The target is an Hpt domain protein from Pseudoalteromonas, with this sequence: MFNQTTVKQLEADVGKDVLGQLFAVFKSEATKLTEQIMAVTTLDNDAVRFSHSLKSCARSYGADQLGALAETLEAHAKNNDTAFFAERALLPEIHSATMAAIPIS

The starting nanobody, numbered sequentially along its chain, is: QVQLQESGGGLVQAGGSLRLSCAASGRTSSIKAMGWFRQAPGKEREFVAAVGWSSGDTYYADSVKGRFTISRDNAKNTVFLQMNSLKPEDTAVYYCAGQPVAYRYDSASVYLYWGKGTQVTVSS

A model of the two together, with the target as the first chain:
């Protein structure tokens, strides 16, 4: 669920004692962005912005599956493609699985 | 682990200038972006400016764009906020903040490291 190269680099950067705080930030941010994406009713600048933010957040922490979904949603939002609404139906499940797989106990 | 120390605050007349500094110490290699936030009494903390450590990209709140300039000295782990054309509404405690993951700059929630703040008071 998480890219181990990315997680090891984060640990090297912040130290093991801070890594838990860092993933708590990730959990809060990814949850907020997921809620914002699920609340979208029109494919406007907010739909693009929230999807882009989730992609960037997820990839920075190594959550590659969540990042890939967010990239697809961003592309749909940019193209005014209503497939956005069909594809975002996967987001609650992938978000929940990502939160459960956070590599810090 | 990481300590941030602001300096340069004070009292200034409207139209004047101040330069804030923020020095980082400790595990500074973890810092990927730094920024400034401010909080006036009775108000929520608001984003002012940020700079990406590697990219050098800068970000500004609309309320300060064109008047404030954020800059950095990577060799000394220091960021600066040059504040020109100051207005009474700029009066606040200014906080330096840092984050170890630079994907978003304008939200306090992504900043893990915080200074204690420095008071800026702009008199009319």
């Amino acid at each position: 669920m998480f890219n181990q190269t990315t997680v090891k680099q984060l640990e090297a950067d912040v130290g093991k004692d801070v890594l838990g705080q860092l993933f708590a930030v990730f959990k809060s941010e990814a949850t907020k962005l997921t809620e914002q994406i699920m609340a979208v009713t029109t494919l406007d600048n907010d739909a693009v912005r929230f999807s882009h933010s989730l992609k960037s957040c997820a990839r920075s922490y190594g959550a590659d599956q969540l990042g890939a979904l967010a990239e697809t949603l961003e592309a749909h939002a940019k193209n005014n493609d209503t497939a956005f609404f069909a594809e975002r139906a996967l987001l609650p499940e992938i978000h929940s699985a990502t939160m459960a797989a956070i590599p810090i106990s | 682990q990481v300590q941030l120390q602001e300096s340069g605050g004070g009292l200034v007349q409207a139209g004047g200038s101040l330069r804030l500094s923020c020095a980082a110490s400790g595990r500074t290699s973890s810092i990927k972006a730094m920024g400034w936030f401010r909080q006036a009494p009775g108000k929520e903390r608001e984003f002012v400016a940020a700079v990406g450590w590697s990219s050098g990209d800068t970000y500004y709140a609309d309320s300060v764009k064109g008047r404030f300039t954020i800059s950095r000295d990577n060799a000394k782990n220091t960021v600066f906020l040059q504040m020109n054309s100051l207005k009474p509404e700029d009066t606040a405690v200014y906080y330096c903040a840092g984050q170890p993951v630079a994907y978003r700059y304008d939200s306090a929630s992504v900043y893990l490291y915080w200074g204690k703040g420095t008071q800026v008071t702009v008199s009319s």

All structures and binding outcomes described here are computed predictions, and none has been measured.

The first candidate makes four changes to the nanobody: R27G, S30P, P100V and Y103L. In CDR1, Arg27 hydrogen-bonds to the backbone of target Ala12 and, like Ser30, rests against Val14. In CDR3, Pro100 touches target Val14 and Leu22, while Tyr103 hydrogen-bonds to target Glu29 and lies against Ser56, Cys57 and Tyr61. Computed binding goes down sharply. No reliable complex emerges, so the lost hydrogen bonds are only a possible cause.

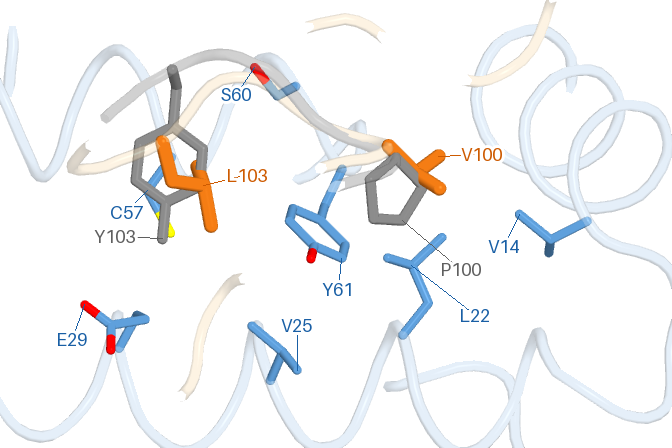
Y103L and P100V are shown near target Val14, Leu22, Glu29 and Tyr61, with old side chains gray, new ones orange and target residues blue. The close-ups each come from a single predicted structure, whose polar contacts are dashed; some don't hold up in repeat predictions, and the text doesn't count them.

With the starting design as the current lead, the next candidate pairs P100F with V101I. Pro100 sits against target Val14 and Leu22, and Val101 against Leu22, Ser60 and Tyr61. The pair is predicted to be very harmful, and the binder's placement becomes uncertain. Both replacements are hydrophobic but larger, which suggests limited room on this patch.

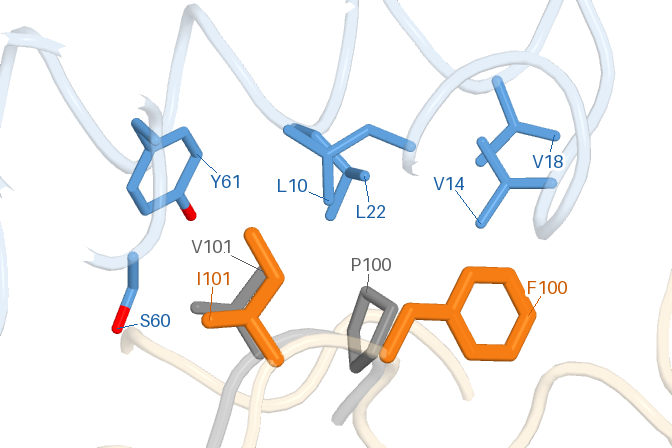
V101I and P100F appear beside target Val14, Leu22, Ser60 and Tyr61.

R27Y, S30N, V101I and L112E come next. Arg27 and Ser30 meet target Val14, Val101 meets Leu22, Ser60 and Tyr61, and Leu112 grazes target Val18, Gln21 and Val25. Together the changes are predicted to diminish binding greatly. The new contacts cannot be trusted, but a carboxylate facing the target's valines is one plausible cost.

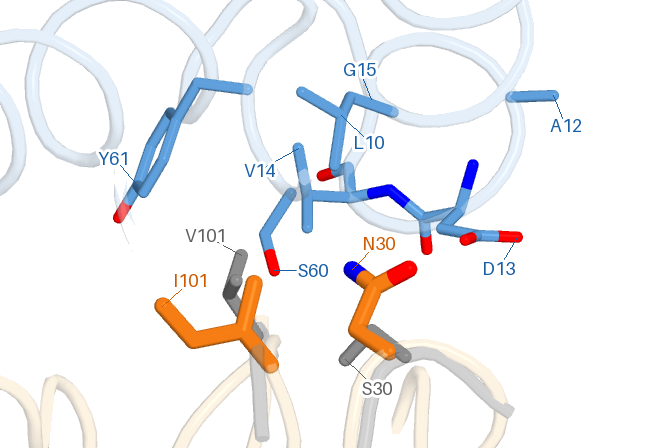
V101I and S30N are overlaid on the lead's pose near target Asp13, Val14, Ser60 and Tyr61.

Another candidate combines S30Y, P100S, S109P and Y113F. Ser30 and Pro100 lean on target Val14, which Tyr113 only brushes, and Ser109 hydrogen-bonds to target Glu29. Computed binding falls far below that of the lead, with no dependable pose. Serine at 100 offers less nonpolar surface, and proline at 109 cannot donate a hydrogen bond; either might contribute.

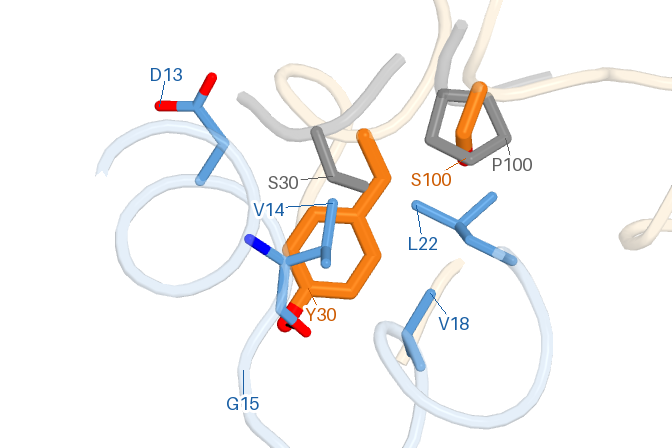
S30Y and P100S are drawn with target Asp13, Val14, Val18 and Leu22.

The changes S29R, V101W, Y103L and S109W follow. Binder Ser29 lightly touches target Asp13, Val101 and Tyr103 share target Tyr61, and Tyr103 and Ser109 hydrogen-bond to target Glu29. This set is predicted to be strongly harmful and leaves the complex ill-defined. The tryptophans may crowd the interface just as the hydroxyl partners of Glu29 are removed.

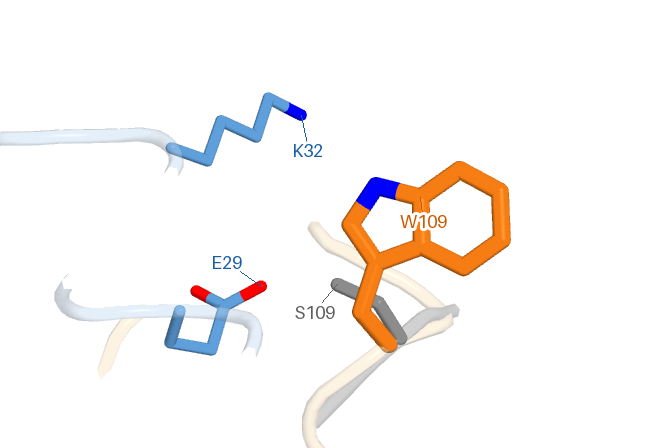
S109W is superimposed on the lead's pose beside target Glu29 and Lys32.

Y103W and S109N replace the residues that hydrogen-bond to target Glu29, of which Tyr103 also covers Ser56, Cys57 and Tyr61. The pair is predicted to boost binding and becomes the current lead. Trp103 gives up the hydrogen bond and the Tyr61 contact but spreads across target Glu29, Leu33, Ser53, Ser56, Cys57 and Ser60. Asn109 only skims target Val25, Glu29 and Lys32. The broad indole ring probably buries more of this helical surface, although the two changes are not tested separately.

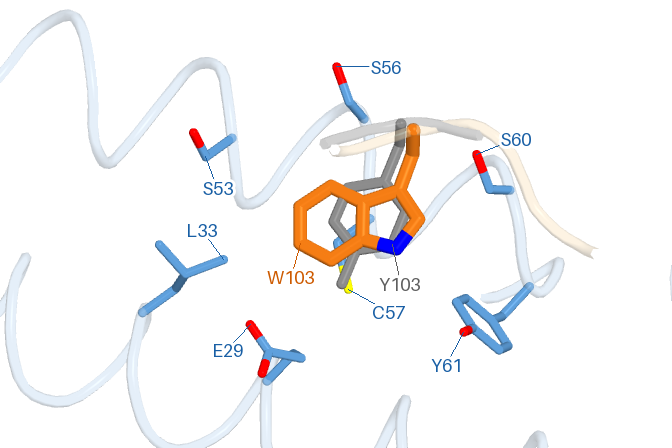
Y103W is shown among target Glu29, Leu33, Ser53, Ser56, Cys57, Ser60 and Tyr61.

On this lead, a candidate introduces P100L, R104Q, N109D and Y113I. Pro100 contacts target Val14 and Leu22, Arg104 forms a salt bridge with target Glu29, and Asn109 and Tyr113 make glancing contacts around Glu29 and Val14, respectively. Computed binding drops steeply. Leu100 keeps Val14 but loses Leu22, Gln104 and Ile113 make no lasting contact, and Asp109 sits close to Glu29. Trading attraction to this glutamate for repulsion is a likely part of the loss, which a new contact between binder Val110 and target Val25 does not offset.

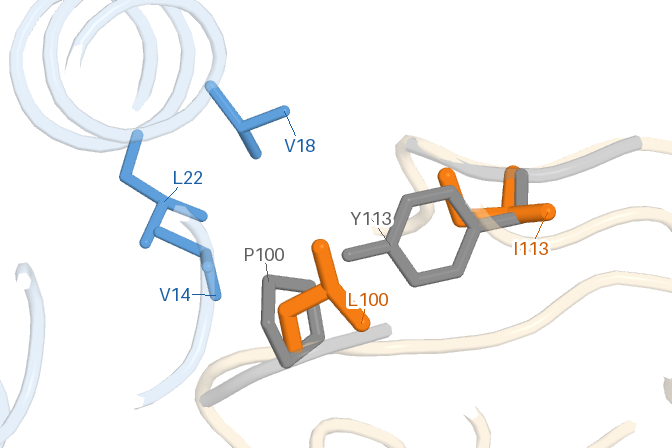
P100L and Y113I appear with target Val14, Val18 and Leu22.

The next candidate carries R27P, S30D, R104M and N109W. In the lead, Arg27 hydrogen-bonds to the backbone of target Ala12 and Asp13, Ser30 touches Val14, Arg104 pairs with Glu29, and Asn109 lies at the edge of that glutamate. The predicted effect is very harmful, and no credible pose results. Removing two arginines and adding an aspartate may suit this acidic site poorly.

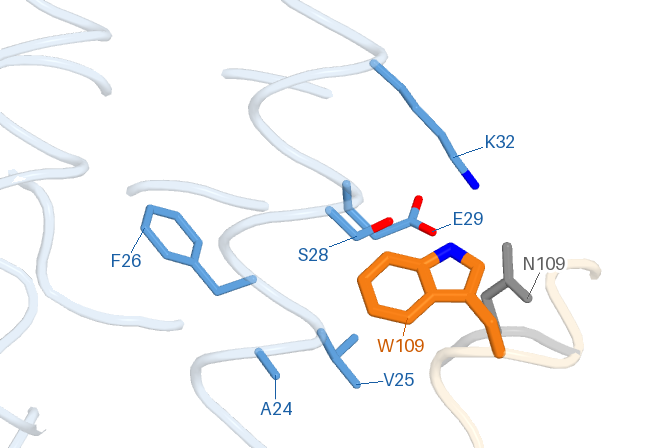
N109W is overlaid on the lead's pose near target Val25, Ser28, Glu29 and Lys32.

S30A and G52D alter a CDR1 serine that rests on target Val14 and a CDR2 glycine with no persistent target contact. Computed binding goes up, and both changes pass into the current lead. Ala30 keeps the Val14 contact and forms a backbone-to-backbone hydrogen bond with target Asp13, while binder Ser29 gains a hydrogen bond to the Asp13 backbone. A small nonpolar side chain may help CDR1 settle against the target. Asp52 still makes no steady contact, but an indirect contribution cannot be excluded.

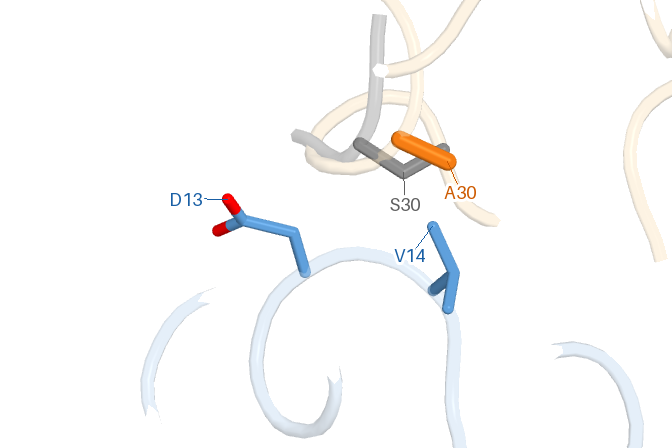
S30A is shown next to target Asp13 and Val14.

R27F, P100A, L112F and Y113T are then applied. Arg27 holds the backbone of target Ala12 and Asp13, and Pro100 touches Val14 and Leu22. Leu112 now lies against target Gln21 and Leu22, and Tyr113 brushes Val14 and Val18. The combination is predicted to diminish binding severely. Without a trustworthy structure the cause remains open, though a phenylalanine side chain cannot reproduce arginine's hydrogen bonds.

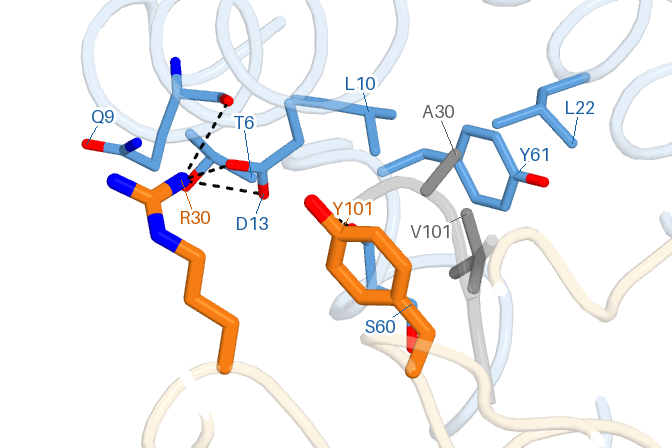
V101Y and A30R are drawn near target Leu10, Asp13, Leu22 and Tyr61.



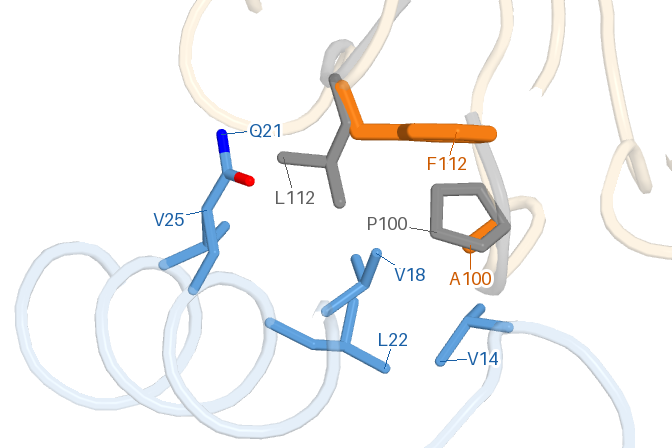
L112F and P100A are superimposed on the lead's pose beside target Val14, Val18, Gln21 and Leu22.

The candidate just before that one, made from the same lead, has A30R and V101Y. Ala30 sits against target Asp13 and Val14, and Val101 against Leu22, Ser60 and Tyr61. Computed binding goes far down, and the binder has no settled placement. Both replacements are much larger, so crowding is a reasonable inference.

S29I and L112I put isoleucine in place of the serine that hydrogen-bonds to the backbone of target Asp13 and the leucine that touches target Gln21 and Leu22. The pair is predicted to be harmless, with binding about unchanged, and the lead stays as it is. Ile29 and Arg27 now rest against Asp13, the hydrogen bonds from binder positions 29 and 30 disappear, and Ile112 retains only Gln21. The gains and losses appear to cancel.

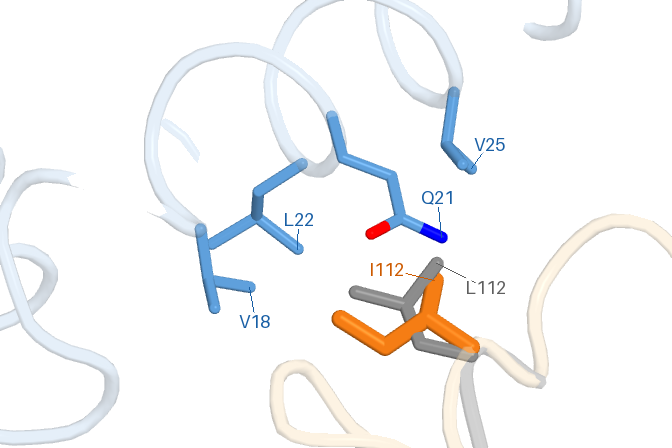
L112I appears with target Val18, Gln21, Leu22 and Val25.

A further candidate makes W103Y, R104F, N109E and V110L. All four original residues meet target Glu29: Trp103 and Val110 by close contact, Arg104 by its salt bridge, and Asn109, in this lead, by a hydrogen bond. A large fall in computed binding follows, and the pose is unreliable. Losing a positive charge and adding a negative one near Glu29 is again a likely burden, as may be the smaller ring at 103.

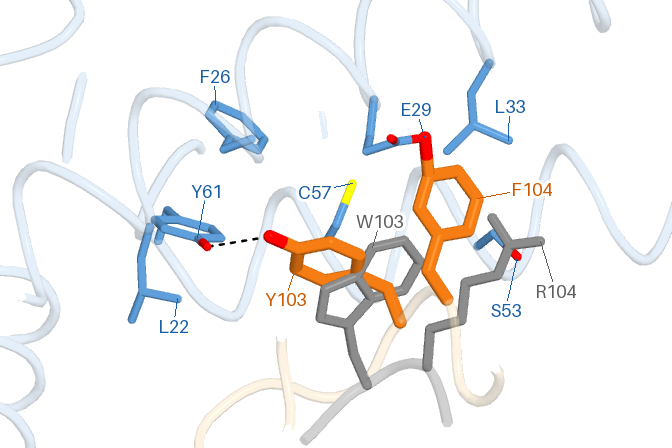
W103Y and R104F are shown near target Glu29, Leu33, Ser53, Cys57 and Tyr61.

W103P, R104Y, N109L and L112P replace three of those partners of target Glu29, together with the leucine lying on target Gln21 and Leu22. These changes are predicted to be highly harmful. No convincing complex is available to explain why, but the indole and the polar links to Glu29 are gone, and the prolines could distort CDR3.

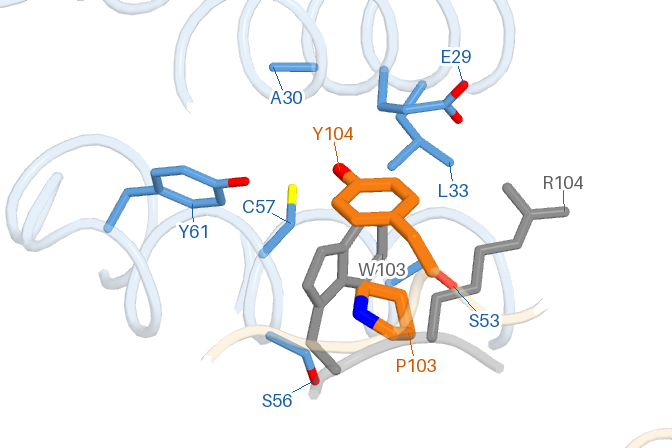
W103P and R104Y are drawn with target Glu29, Leu33, Ser53, Ser56 and Cys57.

S29I and L112I return in a candidate that adds Q99L and S107I. Ser29 hydrogen-bonds to the backbone of target Asp13 and Leu112 touches Gln21 and Leu22, whereas binder Gln99 and Ser107 have no regular target contact. The set is predicted to be helpful and becomes the current lead. Ile29 lies against Asp13, Ile112 keeps Gln21 and Leu22, Ile107 grazes target Glu29, and Leu99 makes no steady contact. Lost are the backbone hydrogen bond of Ala30, the contact of Pro100 with Val14, and the salt bridge of Arg104. Since S29I and L112I alone make little difference, the gain probably involves Q99L, S107I or both, though the contacts do not explain it.

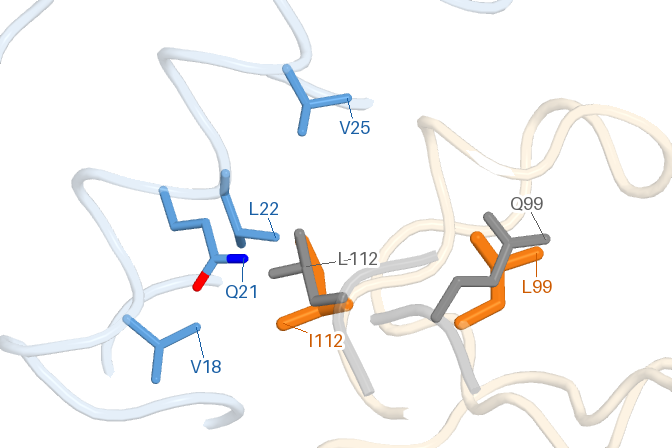
L112I and Q99L appear beside target Val18, Gln21, Leu22 and Val25.

K32L and R104Y change a binder lysine that forms a salt bridge with target Asp13 and an arginine that now only brushes target Ser53. Computed binding goes down heavily, with no well-defined pose, and the lead is kept. Loss of the Asp13 salt bridge is a natural suspect, but every candidate that replaces Arg104 also fares badly, so the two effects cannot be separated.

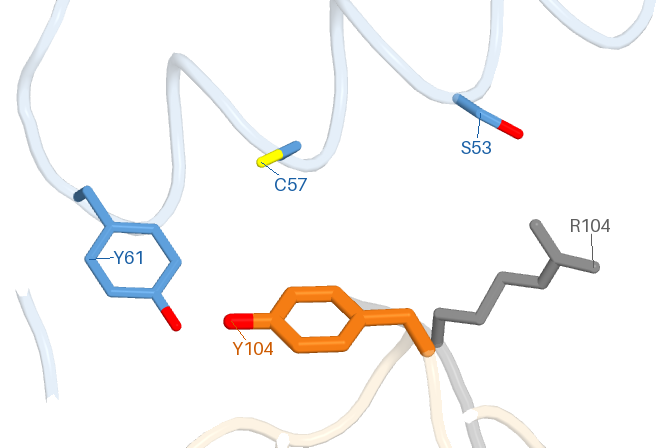
R104Y is overlaid on the lead's pose near target Ser53, Cys57 and Tyr61.

The best design overall carries S29I, S30A, G52D, Q99L, Y103W, S107I, S109N and L112I, and is predicted to bind far better than the starting nanobody, with a confidently modelled interface. Its sequence is: QVQLQESGGGLVQAGGSLRLSCAASGRTIAIKAMGWFRQAPGKEREFVAAVDWSSGDTYYADSVKGRFTISRDNAKNTVFLQMNSLKPEDTAVYYCAGLPVAWRYDIANVYIYWGKGTQVTVSS

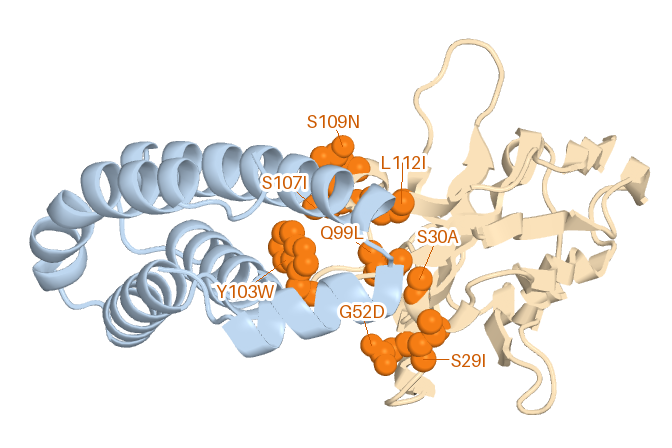
The whole final complex is shown with the target pale blue, the binder pale orange and the side chains that differ from the start as orange spheres.

The predictions favor a binder whose CDR3 covers the target's helices with closely fitted nonpolar side chains. Tryptophan at 103 spans the surface from target Glu29 and Leu33 to Ser60. Compact Pro100 and Val101 meet target Leu22, with Val101 also reaching Ser60 and Tyr61. Val110 lies on target Val25 and Glu29, leucine or isoleucine at 112 suits Gln21 and Leu22, and a neutral hydrogen-bond donor at 109 complements Glu29. In CDR1, the favored arrangement has Arg27 bonding to the backbone of target Ala12 and Asp13, a small residue at 30 against Val14, and Lys32 paired with Asp13. Position 29 accepts serine or isoleucine.

The predictions disfavor bulky residues at binder positions 30, 100 and 101, acidic residues at 109 or 112, new prolines in the contact loops, and removal of Arg27, Lys32 or Arg104. Each of these warnings comes from candidates with several changes, so it is a tendency rather than the established effect of one residue.